Substitutions in an antibody Fv against ribosomal protein bL17

The target is large ribosomal subunit protein bL17 from a Clostridiales bacterium.

Target sequence: MFGKRKLGKTSAQRKAMLRQQVTDFLRDGKLETTYTRAKEVQPIAEKMIGLAKKGGLANYRNALSFITDEDVAKMLFDETSKKYAERNGGYTRVTRIGVRRGDAAEMAVIELV

Starting heavy (HC) and light (LC) chains, each numbered sequentially: VH: QVQLQESGPGLVAPSQSLSITCTVSGFSLTSYAVNWVRQPPGKGLEWLGMILFEDIKAYNSALKSRLSISKDNSKSQVFLKMNSLHTDDTARYYCAREKKNAMAYWGQGTTVTVSS VL: DIVLTQSPASLSASVGETVTITCRASGNIGNKLAWYQQKQGKSPQLLVYYADNLADGVPSRFSGSGSGTQYSLKINSLQPDDFGSYYCQHFGDTTTFGGGTKLEIK

A model of the two together, with the target as the first chain:
Amino acid sequence: MFGKRKLGKTSAQRKAMLRQQVTDFLRDGKLETTYTRAKEVQPIAEKMIGLAKKGGLANYRNALSFITDEDVAKMLFDETSKKYAERNGGYTRVTRIGVRRGDAAEMAVIELV
Amino acid sequence: QVQLQESGPGLVAPSQSLSITCTVSGFSLTSYAVNWVRQPPGKGLEWLGMILFEDIKAYNSALKSRLSISKDNSKSQVFLKMNSLHTDDTARYYCAREKKNAMAYWGQGTTVTVSS
Amino acid sequence: DIVLTQSPASLSASVGETVTITCRASGNIGNKLAWYQQKQGKSPQLLVYYADNLADGVPSRFSGSGSGTQYSLKINSLQPDDFGSYYCQHFGDTTTFGGGTKLEIK
Repeated sequence: MFGKRKLGKTSAQRKAMLRQQVTDFLRDGKLETTYTRAKEVQPIAEKMIGLAKKGGLANYRNALSFITDEDVAKMLFDETSKKYAERNGGYTRVTRIGVRRGDAAEMAVIELV
Repeated sequence: QVQLQESGPGLVAPSQSLSITCTVSGFSLTSYAVNWVRQPPGKGLEWLGMILFEDIKAYNSALKSRLSISKDNSKSQVFLKMNSLHTDDTARYYCAREKKNAMAYWGQGTTVTVSS
Repeated sequence: DIVLTQSPASLSASVGETVTITCRASGNIGNKLAWYQQKQGKSPQLLVYYADNLADGVPSRFSGSGSGTQYSLKINSLQPDDFGSYYCQHFGDTTTFGGGTKLEIK
């Protein structure tokens, strides 16, 4: 009985998960998760794309302070930034996709536009 | 295994140019920044510059006019060139790869002596 | 350009003591600071990145701390293998090293 209870994560574990989720989202262009998490990922991902559009070493270092994979950071600065060169914000979309069974968590997909 | 190895001329005359090659293995040079750092005998570390992408480079502002950093991704090599040498340029020269913005992997360094 | 001022320039201590080395930045560097150890005749080795994260393989008796313009490296229970030079380093638009701290064993 006691071993079946959900256990919360520490603040450090939550930050590490968020960092990885943002990195995975930027790599894949899409992430299915809870709506609450999608809304946490969205502003950070848009900030990362903004840094890559500005370019330069300082912006690269700020992006890499969060992104966990240098190959993703390279893709962000070489490819993703060019895709959005003429767009100012609104690089992502969150779409609600219903509730999850069990805990009724509201689910969403976050996508690159 | 990430490895870096510097190769340089050893002895160079004043007023000439220095060329040092950093040969890397165990990682793709295309995704990682490489720095050049020197250490004069008995002194501290001095950053010279770095290259990330061909269009992202940075140099020590005091030395910028004499430095050039380039790379060849297909040969896994990074190059340092320094012009107009003086005896104060005598040092051990290191290349180092970044991970998460810190210099996590260092070569052994190569000693360059600038002397008549 | 950020200037890093390390203190002390040299330090003598006995095995088993705890020491603290400081690094002061000329402006706010937002935890973009690393610490390196260099033993005599060897290449530098990364100890700490982002002010307080230990690099892989670094003993837990090393710790980094600080924010803004003031940073410290603390070494608990000094071992004979810890003597050498220590450098702080800021990474931003350019890179800057501190002047170094030479740690000598009494």

All structures and binding outcomes here are computed predictions, not measurements.

1. What do HC T30W and LC G92Q do to the starting design? Result: the pair is predicted to strengthen binding, and it becomes the working design. Like threonine, HC W30 rests against target K74 and hydrogen bonds to it through the backbone. LC 92 gives up its backbone hydrogen bond to target R61, but neighboring LC D93 forms one and also packs against target A58. That rearrangement may help, though neither substitution can be credited alone.

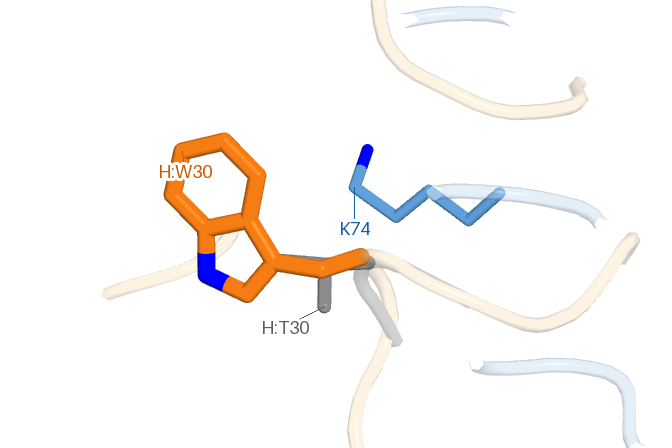
HC T30W beside target K74, with the old side chain gray, the new one orange and target residues blue. Dashes in these pictures mark polar contacts in a single prediction; the discussion ignores those that don't recur across predictions.

2. How does the working design respond to HC K100N and HC N101D in CDR-H3? Result: binding is predicted to weaken greatly, so both are discarded. HC K100 had a backbone hydrogen bond to target E70, while HC N101 hydrogen bonded to target R61 and lay against L64. The binder now shifts, pairing HC D101 with target K47 and losing its CDR-H1 bonds to target D71 and K74. A new salt bridge apparently cannot replace that network.

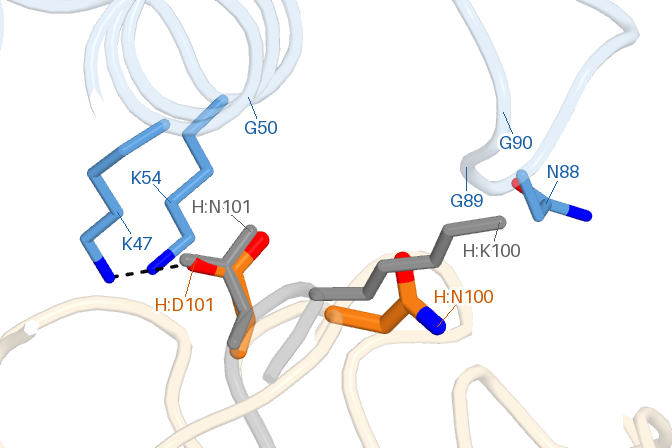
HC N101D and K100N with target K47, G89 and G90, the old binder overlaid on the new pose.

3. What follows from HC W30T, a reversion, together with HC L52V? Result: this is predicted to improve binding, and both enter the working design. HC T30 now only grazes target K74, so the tryptophan's contacts seem dispensable. HC V52 meets target Y60 as leucine did, and HC F53 gains contact with target A73. The shorter valine may let the adjacent ring settle against the helix.

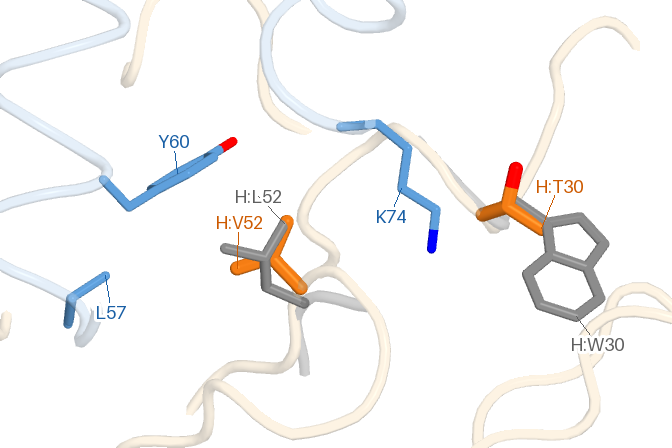
HC L52V and W30T with target L57, Y60 and K74.

4. What happens with HC Y32S and LC Y50V? Result: the pair is predicted to impair binding and is not kept. HC 32 trades packing against target E70 for a hydrogen bond to it, and LC V50 loses the tyrosine's contact with target S65. Some packing appears elsewhere, but hydrogen bonds from HC K100 to target E70 and from HC N101 to the target R61 side chain disappear. The broad rings may help seat CDR-H3.

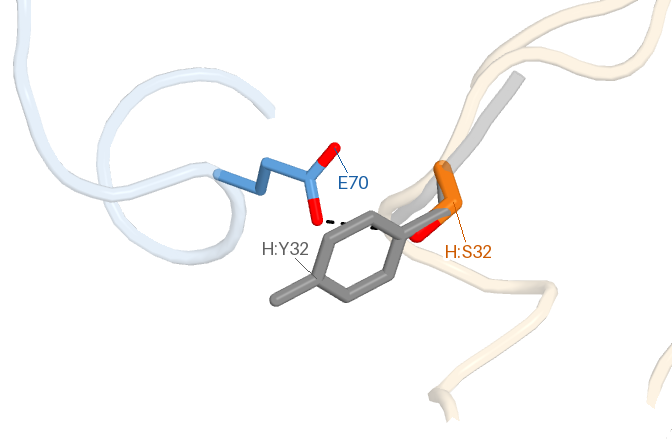
HC Y32S beside target E70.

5. How do LC Y50R and LC D93T fare? Result: they are predicted to be deleterious, and the working design stands. LC R50 still touches target S65 but brings positive charge near target R19, a likely repulsion. LC T93 keeps the backbone bond to target R61 while losing contact with A58. HC N35 gains a hydrogen bond to target R61, but HC N101 loses much of its hold there.

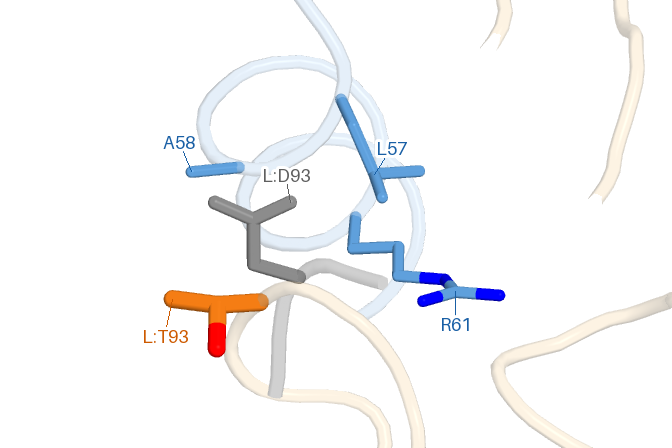
LC D93T with target L57, A58 and R61.

6. What is the effect of HC F53G with HC E98G? Result: a large predicted weakening of binding rules them out. The HC F53 ring lay against target Y60, A73, K74 and F77, and HC E98 formed a salt bridge with target R61. Glycine has no side chain for either job. HC E54 finds target D78 and K82, which seems poor compensation.

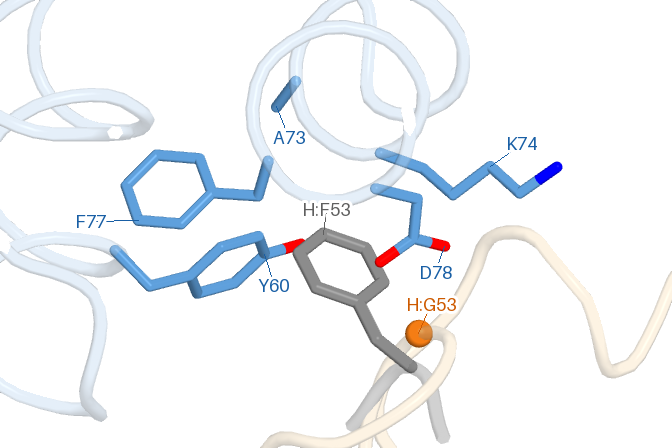
HC F53G with target Y60, A73, K74, F77 and D78.

7. What about HC F53V and HC E98L at the same positions? Result: these are predicted to impair binding severely and are dropped. The complex cannot be modelled reliably, so the new contacts are unknown. Valine presumably covers less of the patch around target Y60 than phenylalanine, and leucine cannot balance the charge of target R61.

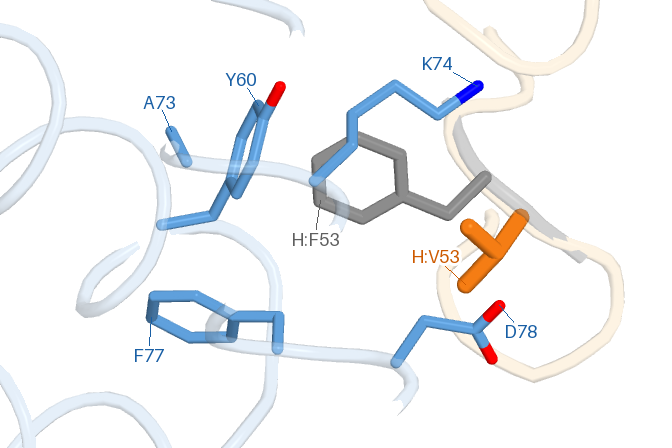
HC F53V with target Y60, A73, K74, F77 and D78.

8. Where do HC T30E and HC V52M lead? Result: predicted binding weakens, and neither is retained. HC E30 leans on target K74 more than threonine did, without forming a salt bridge. HC M52 reaches target L57 as well as Y60, but HC F53 loses target A73 and HC I56 loses target G56. As with leucine, a longer side chain at HC 52 may crowd its neighbors.

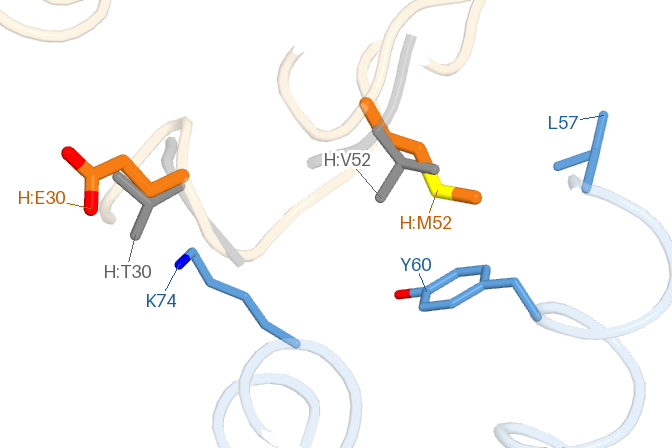
HC V52M and T30E with target L57, Y60 and K74.

9. What comes of HC E98D with LC F91P? Result: the combination is predicted to be strongly deleterious and is set aside. HC D98 preserves the salt bridge to target R61. LC P91 still touches that arginine but lacks the phenylalanine's backbone hydrogen bond, and another such bond moves from LC D93 to LC Q92. Proline may distort CDR-L3, or the shorter acid may fit less well.

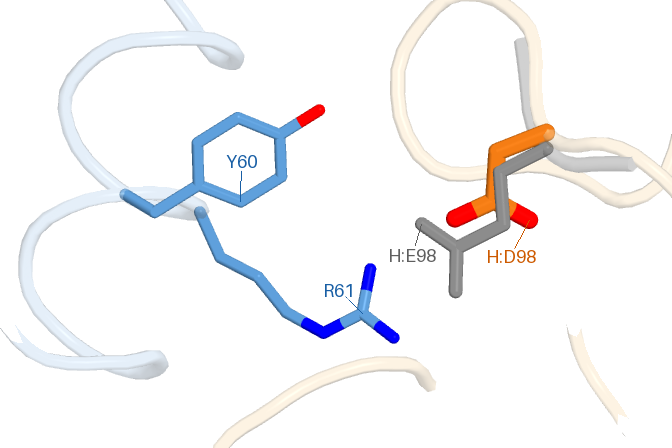
HC E98D with target Y60 and R61.

10. How do HC Y32R and HC F53Y affect the design? Result: they are predicted to weaken binding greatly, leaving the working design unchanged. HC R32 keeps contact with target E70 and adds salt bridges to E70 and D71. HC Y53 retains target Y60 and K74 but loses A73 and F77. Its hydroxyl may suit that nonpolar patch poorly, and exposed salt bridges often contribute little.

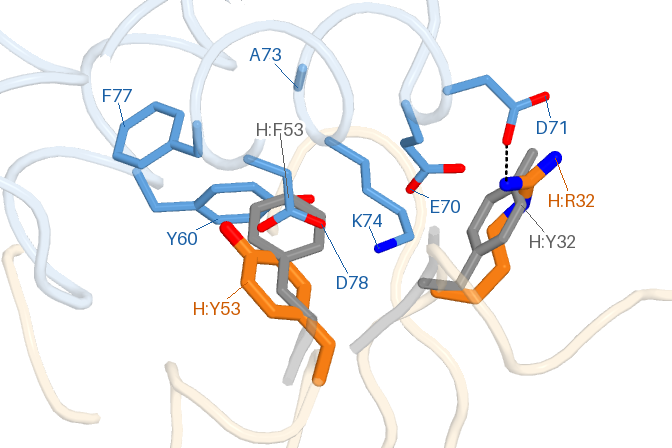
HC F53Y and Y32R with target Y60, E70, D71, A73, K74 and F77.

11. What do HC S31W and LC Y50N bring? Result: binding is predicted to be badly impaired, so both are rejected. HC S31 hydrogen bonded to target D71, whereas tryptophan lies against target K74 and D78. LC N50 loses target S65. HC Y32, V52 and F53 also lose target E70, Y60 and A73, respectively, suggesting that the binder sits differently.

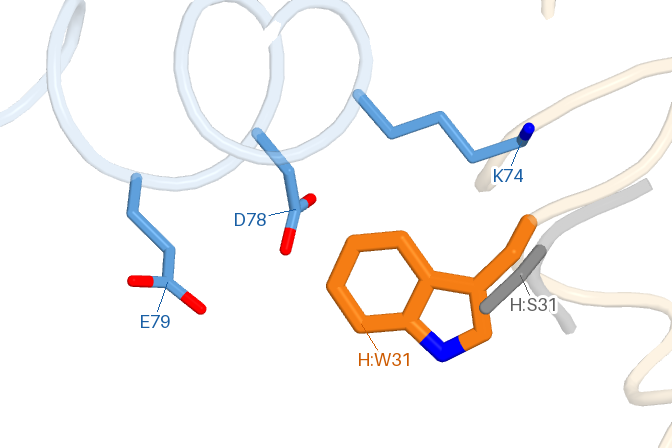
HC S31W with target K74, D78 and E79, the old binder overlaid on the new pose.

12. How does HC S31Y combine with LC F91R? Result: the predicted effect is highly deleterious, and neither is adopted. No trustworthy binding arrangement emerges. Tyrosine may be too bulky for the serine's place by target D71, and arginine would put a positive charge where LC F91 lay against target R61.

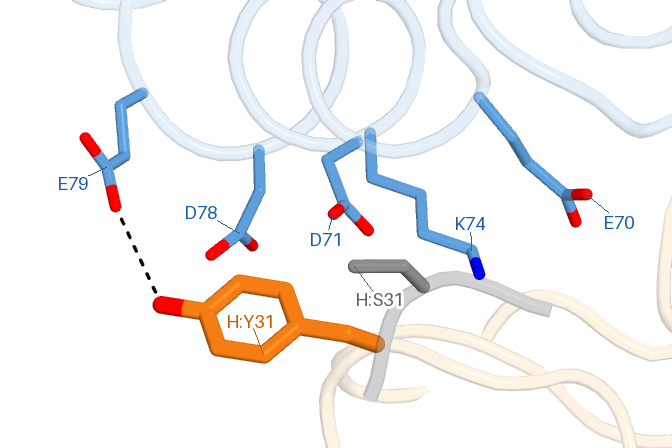
HC S31Y with target E70, D71, K74, D78 and E79.

13. What happens in CDR-H2 with HC V52Q and HC I56V? Result: they are predicted to weaken binding sharply and are not carried forward. The binder's placement becomes too uncertain to assign contacts. Previously HC V52 met target Y60, and HC I56 covered target G56 and L57. A polar amide and a shorter side chain plausibly match this hydrophobic surface less well.

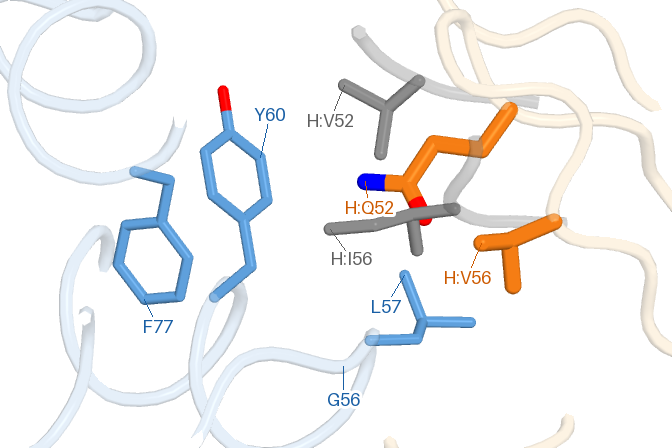
HC I56V and V52Q with target G56, L57, Y60 and F77.

14. What do HC N101G and LC F91L do? Result: this pair is predicted to impair binding greatly and is discarded. Both original residues hydrogen bonded to target R61 and packed around it, while their replacements only brush it. HC 101 also loses most contact with target L64, and LC D93 loses its bond to target R61. Stripping the arginine's surroundings is the likely cost.

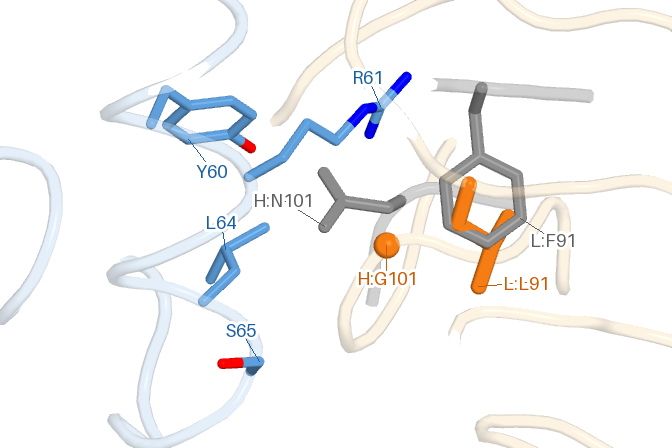
HC N101G and LC F91L with target Y60, R61, L64 and S65.

15. How do HC A33G and HC A58S fare? Result: binding is predicted to weaken, and the working design stays. Before and after, HC 33 only skims target Y60 and HC 58 only skims target L57. The contacts do not explain this outcome.

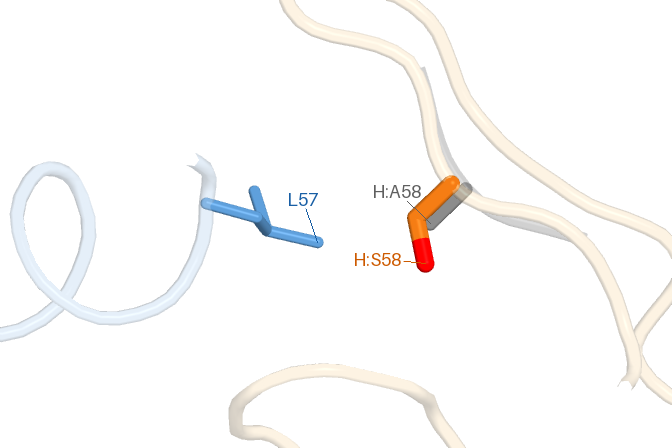
HC A58S beside target L57.

The best design comes from trial 3 and differs from the start by HC L52V and LC G92Q. It has a confidently modelled interface and is predicted to bind far better than the starting design.

Final sequence: VH: QVQLQESGPGLVAPSQSLSITCTVSGFSLTSYAVNWVRQPPGKGLEWLGMIVFEDIKAYNSALKSRLSISKDNSKSQVFLKMNSLHTDDTARYYCAREKKNAMAYWGQGTTVTVSS VL: DIVLTQSPASLSASVGETVTITCRASGNIGNKLAWYQQKQGKSPQLLVYYADNLADGVPSRFSGSGSGTQYSLKINSLQPDDFGSYYCQHFQDTTTFGGGTKLEIK

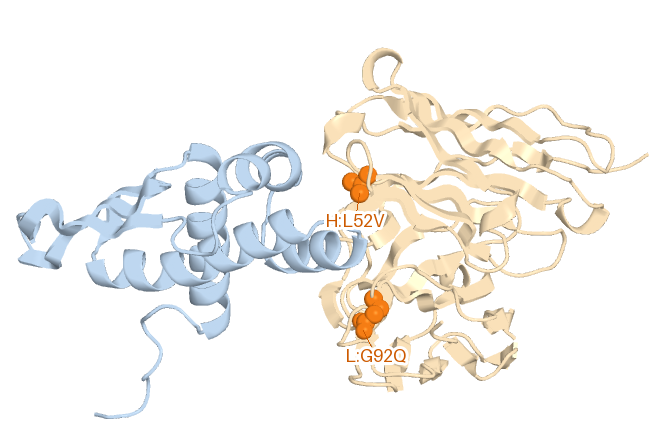
The final complex, with the target pale blue, the binder pale orange and side chains that differ from the start as orange spheres.

Because substitutions came in pairs, preferences at single positions are inferences. The predictions favor enclosing target R61 with an acid at HC E98, a neutral amide at HC N101, an aromatic ring at LC F91 and a backbone bond from LC D93, supported by glutamine at LC 92. For the patch spanning target L57, Y60, A73 and F77, they favor nonpolar side chains: phenylalanine at HC 53, compact valine at HC 52, and HC M50 and I56 alongside. Around the edge, they favor small, polar HC S31 at target D71, tyrosines at HC 32 and LC 50 against target E70 and S65, and HC E54 paired with target K74.

The predictions argue against bulk at HC 31, long or polar side chains at HC 52, replacing HC F53, positive charge near target R19 or R61, and giving up close packing to gain a salt bridge.